The target was a ParB/Sulfiredoxin domain-containing protein from Erysipelotrichales, possibly just one domain of the full protein.

Target sequence: MRIIKVDISQINYQYRDYDQNLYDSVMRIGFSFPIQLIIKDNKYLCLDGHKRLSVLQDILEKNPQYKRGSQVYVLIKNNDNIRSNDCWRGRNSH

The binder was a 114-residue nanobody that started as: QVQLVESGGGLVQAGGSLRLSCAASGSNISNMTTGWYRQAPGKQRELVAAIRNRGTTEYADSVKGRFTLSRDNAKNTVYLQMNSLKPEDTAVYYCNVKLGGDYWGQGTQVTVSS

The predicted pose of the binder on its target:
């Protein structure tokens, strides 16, 4: 288990609607805890943090002056019980 | 980090159709605003169509009803279906992805003959 920095562009997540409070919070203080993800087929798959990533993506597109940038801290989790759900990469590309 | 490769351009007669493809690598583009711009000789680059990170699609007025933008997330690819092509659609078409800035492909030439 380790925490590393990963650019949002490398993280596979589902875009999700969020309320303005979350947007304002990320804008003001960023993420309070790491994005949780697994590695499957050499890709980072988001387990927890879809809304925060959605907010960050929207911030980056609207506010290129966002000082915290596009990299986020992530916690890589054990992927044994979700490995079968994703064939995103390679010839199986989903 | 994001690499964009356009394809599908070429020469076509007025009234014809073309389908442009933009394959992305190095990053998952499914949640990014992506789309197509074009630049004709002597003109500024202009938006043709974009699909927002929230899934809404915007078209330039000059192409509404003729062009259709779509995204295949499984292939990390964006398509522009161009129907009822006119000579004024002649331009270099560029794929665009937004992440804290703009990423551009090399462009693909579309030439519409009368």
């Amino acid at each position: 288990m380790r925490i590393i920095k990963v650019d949002i562009s490398q993280i596979n997540y589902q875009y999700r609607d969020y309320d303005q409070n979350l947007y304002d919070s990320v804008m003001r203080i960023g993420f309070s805890f790491p994005i949780q993800l697994i590695i499957k087929d050499n890709k980072y798959l988001c387990l927890d943090g879809h809304k925060r990533l959605s907010v960050l993506q929207d911030i980056l597109e609207k506010n290129p002056q966002y000082k915290r940038g596009s990299q986020v801290y992530v916690l890589i989790k054990n992927n044994d019980n979700i490995r079968s759900n994703d064939c995103w990469r390679g010839r199986n590309s989903h | 980090q994001v690499q964009l490769v356009e394809s599908g351009g070429g020469l076509v007669q007025a009234g014809g159709s073309l389908r442009l493809s933009c394959a992305a690598s190095g990053s998952n583009i499914s949640n990014m605003t992506t789309g197509w711009y074009r630049q004709a000789p002597g003109k500024q680059r202009e938006l043709v169509a974009a699909i927002r990170n929230r899934g809404t699609t915007e078209y330039a007025d000059s192409v509404k009803g003729r062009f259709t933008l779509s995204r295949d997330n499984a292939k990390n690819t964006v398509y522009l279906q161009m129907n009822s092509l006119k000579p004024e659609d002649t331009a270099v078409y560029y794929c665009n992805v937004k992440l804290g800035g703009d990423y551009w492909g090399q462009g693909t030439q579309v030439t519409v003959s009368s």

Numbering runs sequentially along each chain, with no antibody scheme. The site on the target took in the stretch from D7 to D17, helix residues Q57, D58, L60 and E61, strand residue K43, and loop residues P64 and S70. Nothing was measured in a lab, so every structure and outcome here is a computed prediction.

All changes were to the binder. Each variant was built on and compared with the reference, meaning the best design up to that point. The first reference was the starting design, which could not be placed on the target with confidence.

## Variant 1

The predicted outcome of N31->H + N53->T + G101->Y was a gain in binding. A defined pose appeared, with H31 in CDR1 resting against target Y13 and Q57 and hydrogen bonding to the Y13 backbone and to Q57. T53 in CDR2 hydrogen bonded to target Q57 and E61, with its backbone also engaging E61. Y101 in CDR3 only grazed target S70.

Histidine and threonine both combine polar groups with some contact surface, which plausibly suited this polar patch, though no change could be credited alone. All three were carried forward.

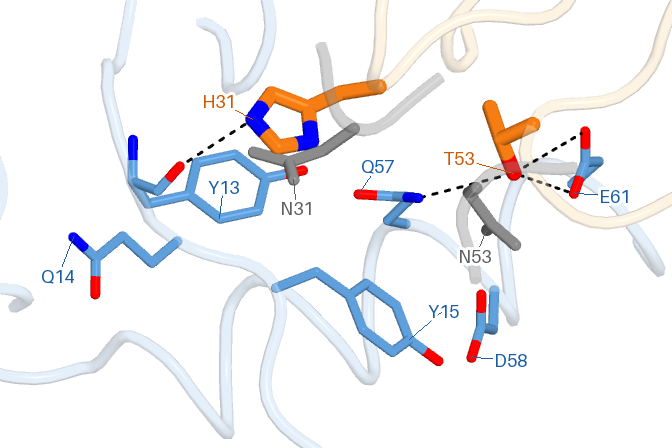
N31->H and N53->T near target Y13, Y15, Q57 and E61, with old side chains gray, new ones orange and target residues blue. The close-ups each come from a single predicted structure, whose polar contacts are dashed; a bond that most other predictions lack is treated as absent in the text.

## Variant 2

In terms of predicted binding, H31->N + T53->H made the binder far inferior to the reference. No reliable pose remained. The pair replaced both the ring spanning target Y13 and Q57 and the small hydroxyl side chain at Q57 and E61. The new residues could also hydrogen bond, so polarity alone was apparently not enough.

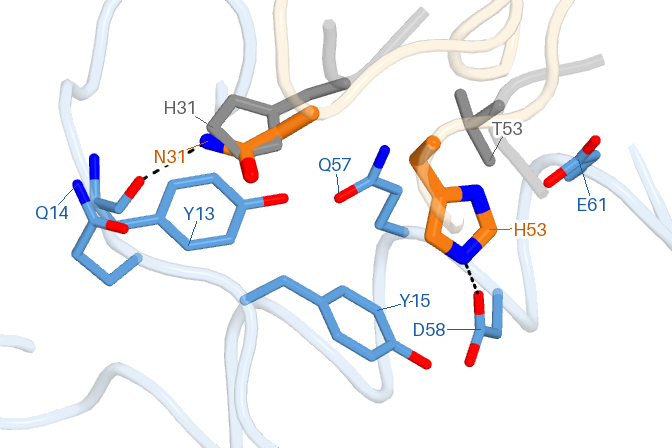
H31->N and T53->H near target Y13, Y15, Q57 and E61.

## Variant 3

The H31->I variant underperformed the reference in modelled binding, and its placement became uncertain. Isoleucine has no side-chain donor or acceptor to replace histidine's hydrogen bonds to target Y13 and Q57. This suggested that position 31 needed more than hydrophobic bulk.

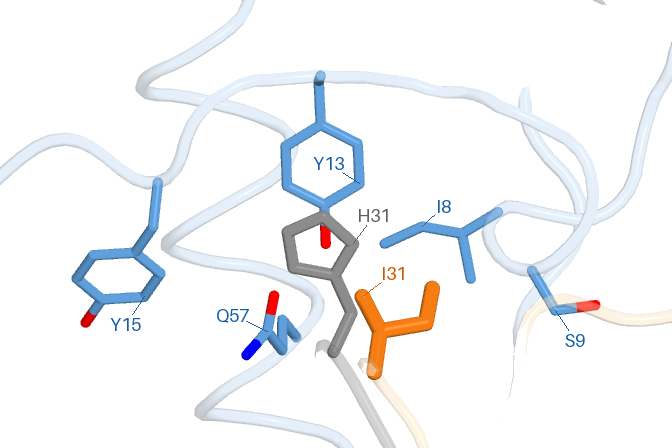
H31->I beside target Y13, Y15 and Q57.

## Variant 4

R54->Q + L99->T + G100->A was flagged for a large predicted affinity loss. The complex could no longer be modelled reliably. In the reference, R54 in CDR2 lay against target Y15, L99 in CDR3 sat on target I8, Q57 and L60, and G100 skimmed target L60 and S70. Trading leucine for a shorter, polar residue at a partly hydrophobic patch was a plausible cause, but the three effects could not be separated.

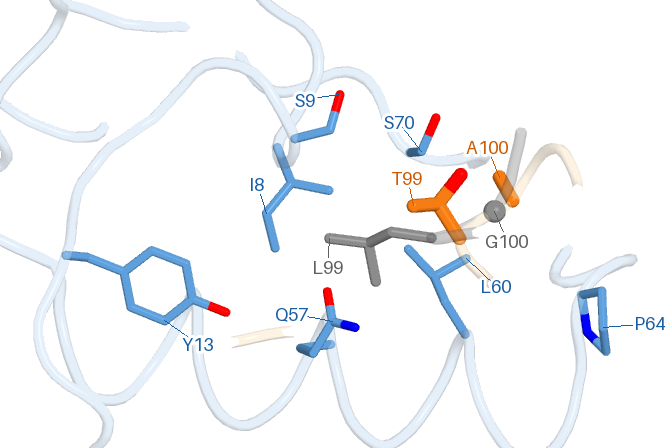
L99->T and G100->A near target I8, Q57, L60 and S70.

## Variant 5

G26->P was computed to be strongly unfavorable for binding. G26 in CDR1 had only brushed target S9 and Q10, so its contacts did not explain why the pose vanished. Proline restricts the backbone where glycine leaves it free, and may have distorted the loop.

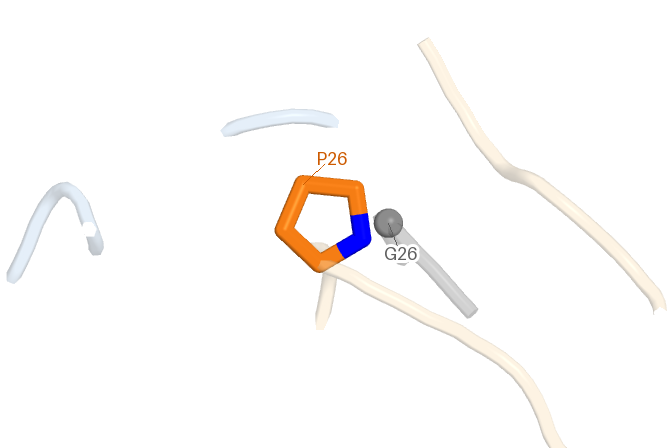
G26->P, with no target residue near enough to be drawn.

## Variant 6

With T33->I, the binder was expected to bind the target better. This CDR1 position gave up a hydrogen bond to target E61 and leaned against that residue instead. Meanwhile, binder R52 gained a salt bridge to E61, and binder L99 came into contact with it too.

Glutamate has a nonpolar stem as well as a charged tip. Isoleucine may have covered the stem while leaving the carboxylate to other partners. This became the reference.

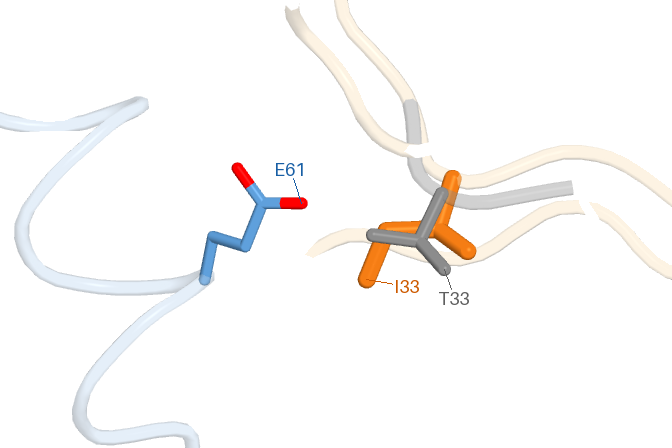
T33->I next to target E61.

## Variant 7

The modelled outcome of G100->D was a large loss of binding, with no trustworthy pose. Glycine had made only glancing contact with target L60 and P64. A carboxylate would probably be poorly solvated beside those nonpolar side chains.

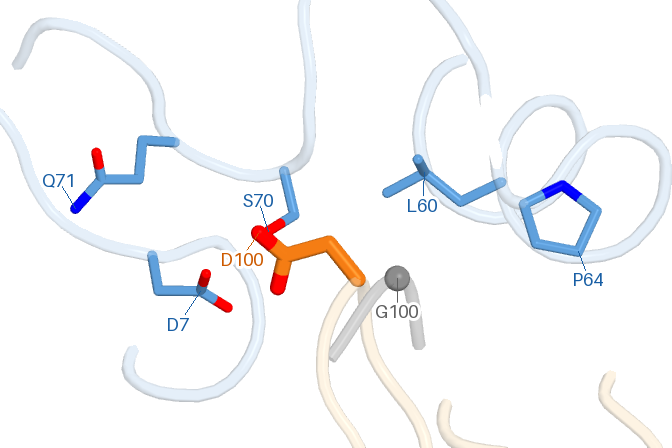
G100->D laid onto the earlier design's pose, near target D7, L60, P64 and S70.

## Variant 8

T53->K presumably left the binder far inferior to the reference in predicted binding. Threonine had fitted against target Q57 and E61 and hydrogen bonded to E61, whereas the lysine variant found no convincing placement. A positive charge might look attractive near target D58 and E61, but this close-fitting spot likely had no room for a long side chain.

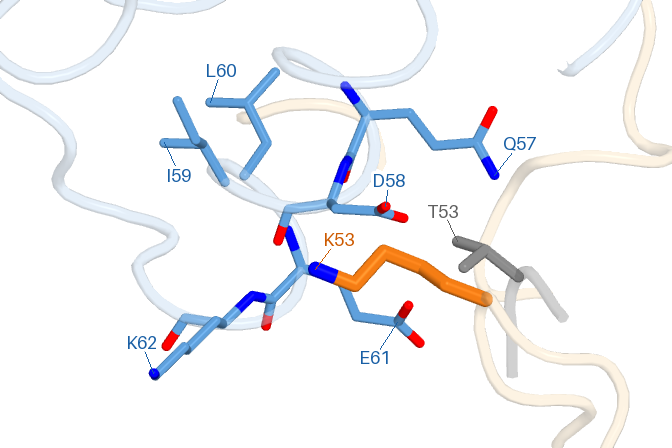
T53->K laid onto the earlier design's pose, beside target residues Q57 to K62.

## Variant 9

The S27->E + T53->I + L99->A variant fell far short of the reference in computed binding, and lost its defined pose. It put a charge where S27 in CDR1 had touched target S9, and removed the T53 hydroxyl next to target E61. It also cut back the leucine that had covered target I8, Q57, L60 and E61. Any of these could have been responsible.

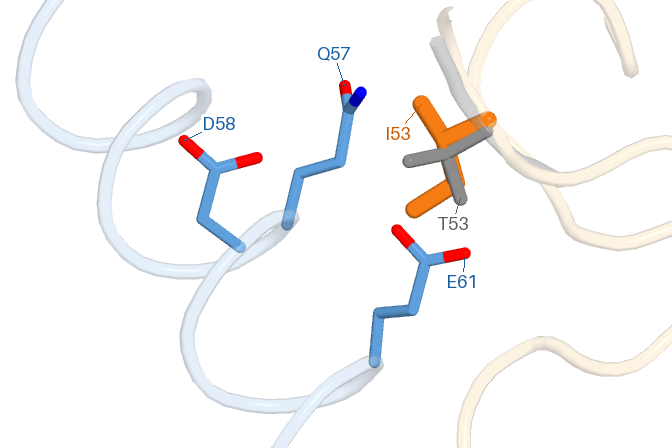
T53->I laid onto the earlier design's pose, near target Q57, D58 and E61.

## Variant 10

L99->P + G100->Q raised a flag for a large drop in predicted affinity. The binder could not be positioned with confidence. Proline took away leucine's reach toward target I8, Q57, L60 and E61 and may have bent CDR3. Glutamine added polar bulk near target L60 and P64, and the two effects were not separable.

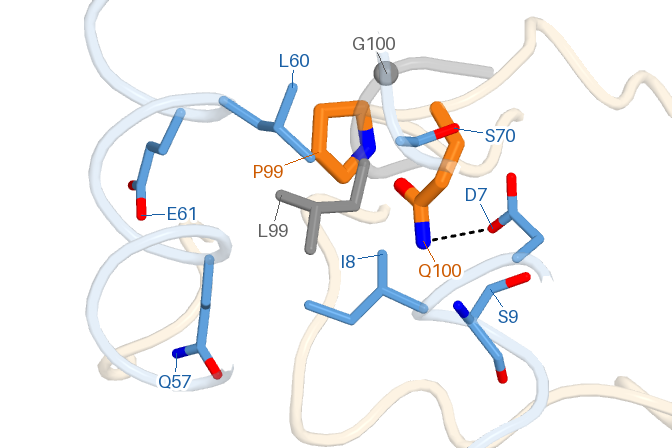
L99->P and G100->Q near target I8, Q57, L60, E61 and S70.

## Variant 11

M32->K was highly unfavorable for modelled binding, leaving no dependable pose. M32 in CDR1 had rested against target S9. Lysine is similar in length but charged, so methionine's nonpolar character probably mattered, either at that contact or in supporting the loop.

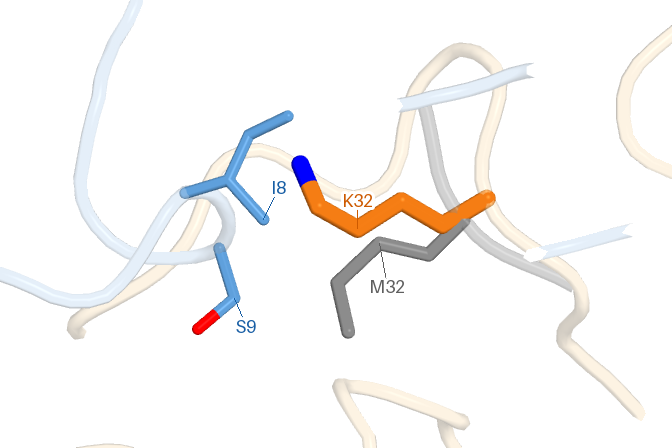
M32->K laid onto the earlier design's pose, near target I8 and S9.

## Variant 12

Once S27->A + N28->F was made, the binder was predicted to bind better. A27 touched target S9 as serine had, and position 28 in CDR1 kept its backbone-to-backbone hydrogen bond with S9. Asparagine's hydrogen bond to target N12 gave way to a phenyl ring spread across target Q10, I11, N12 and K43.

That broader contact was the likeliest source of the gain, although F28 was not tested alone. Both changes went into the new reference.

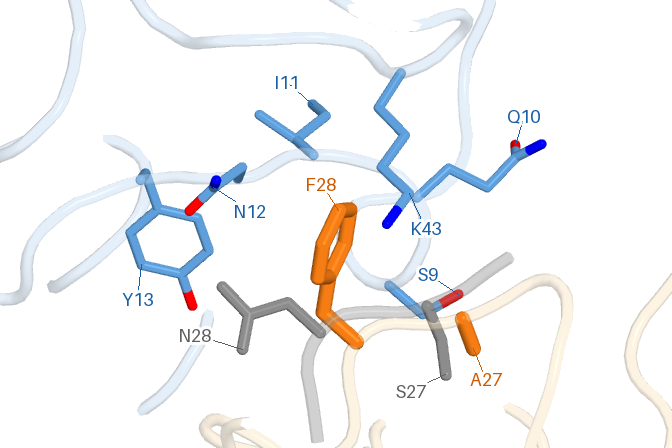
S27->A and N28->F near target S9, Q10, I11, N12 and K43.

## Variant 13

The computed outcome of F28->Y + H31->F + Y101->L was a loss of binding. The pose survived, but Y28 no longer reached target K43. F31 stayed against target Y13 while losing both the hydrogen bond to its backbone and all contact with Q57. L101 only grazed target D7 and S70.

The result fitted variant 3 in suggesting that histidine's polar atoms mattered, though the other two changes may have contributed.

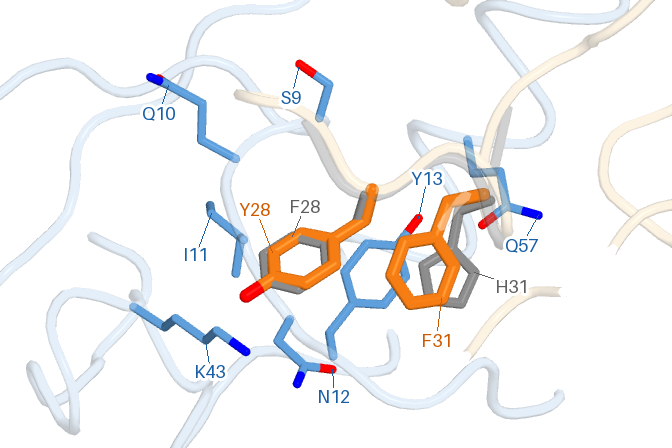
F28->Y and H31->F near target N12, Y13, K43 and Q57.

## Variant 14

As for predicted binding, A27->N put the binder on par with the reference. Asparagine touched target S9 just as alanine did, and its amide found no new partner on the target. The reference kept A27.

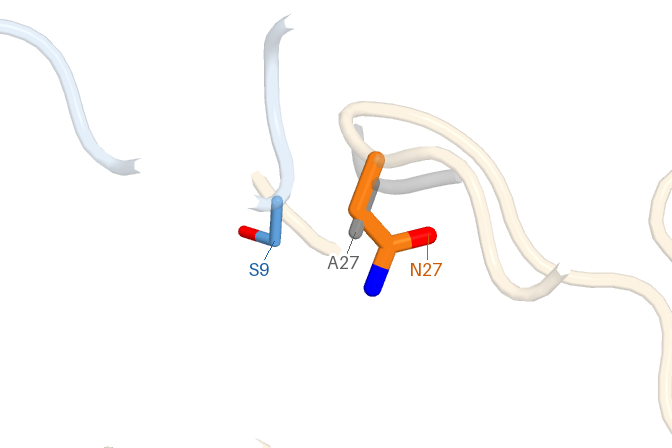
A27->N beside target S9.

## Variant 15

The T53->N variant's modelled binding was far below that of the reference. Asparagine still touched target Q57 and E61 and hydrogen bonded to E61, but the bond from the binder's backbone to E61 was gone. Elsewhere, binder H31 no longer lay against target Q57, binder M32 left target S9, and binder L99 left target E61.

Threonine's compact, branched shape seemed to help seat all three loops. Reversing this change alone also supported T53's part in the gain of variant 1.

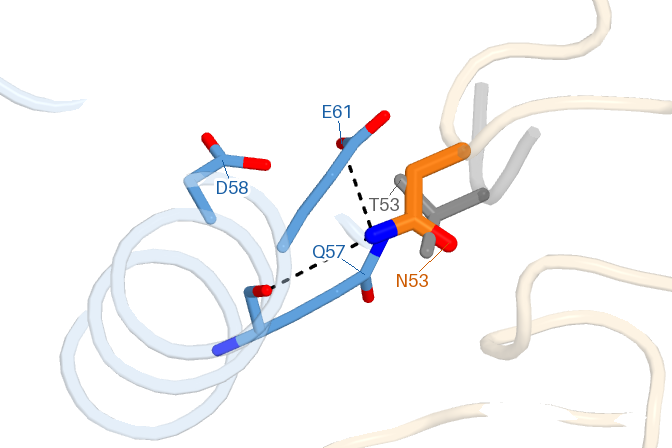
T53->N near target Q57, D58 and E61.

## Variant 16

G100->A was flagged for a predicted affinity gain. Where glycine had skimmed target L60 and P64, alanine's methyl group made real contact with L60. Binder L99 lost its contacts with target I8 and Q57, yet the design still came out ahead and became the reference.

A small nonpolar group apparently suited this spot. That pointed to R54->Q or L99->T as the trouble in variant 4, although the background there was different.

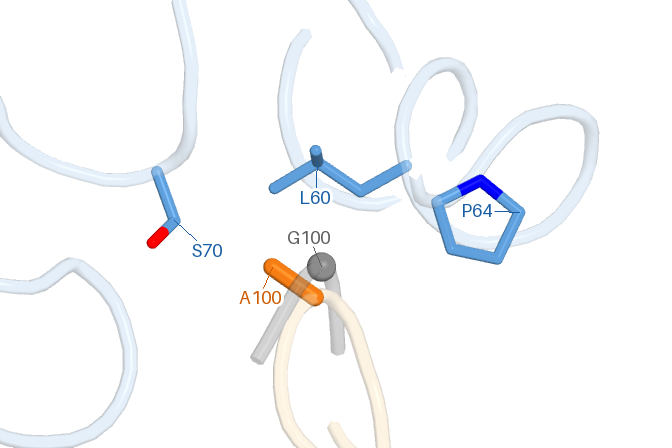
G100->A near target L60, P64 and S70.

## Variant 17

A27->L was unfavorable for predicted binding. Leucine touched target S9 just as alanine had, so the contacts did not explain the drop. The reference stayed as it was.

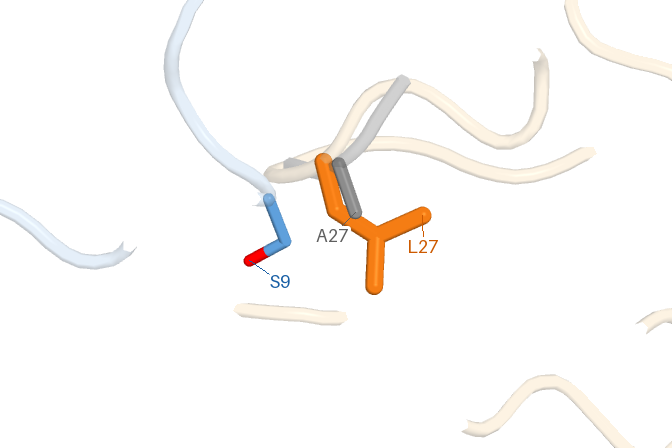
A27->L beside target S9.

## The best design

Variant 16 was the best overall, with a confidently modelled interface and far better predicted binding than the start. It carried S27->A + N28->F + N31->H + T33->I + N53->T + G100->A + G101->Y.

Final sequence: QVQLVESGGGLVQAGGSLRLSCAASGAFISHMITGWYRQAPGKQRELVAAIRTRGTTEYADSVKGRFTLSRDNAKNTVYLQMNSLKPEDTAVYYCNVKLAYDYWGQGTQVTVSS

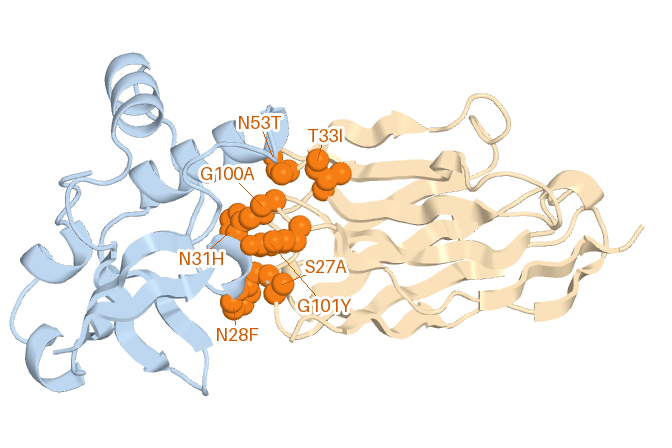
The whole final complex, with the target pale blue, the binder pale orange and side chains that differ from the start as orange spheres.

## What this target wanted

The predictions favored compact hydrogen-bonding residues at target Y13, Q57 and E61. Binder H31 linked the Y13 backbone to Q57, while binder T53 held Q57 and E61. Every variant that replaced either one did worse.

Around that polar core, they favored nonpolar contact. Binder F28 covered target Q10, I11, N12 and K43 while its backbone paired with S9, and binder M32 also met S9. Binder I33 lay against target E61, L99 against L60 and E61, and A100 against L60. Binder R54 stacked against and hydrogen bonded to target Y15, though neither it nor L99 was changed alone. The R52 salt bridge was not among the final contacts, and Y101 had no clear role. Position 27 did equally well with alanine or asparagine.

The clearest things to avoid in the binder, by these predictions, were proline at 26, leucine at 27, isoleucine at 31, lysine at 32, lysine or asparagine at 53, and aspartate at 100.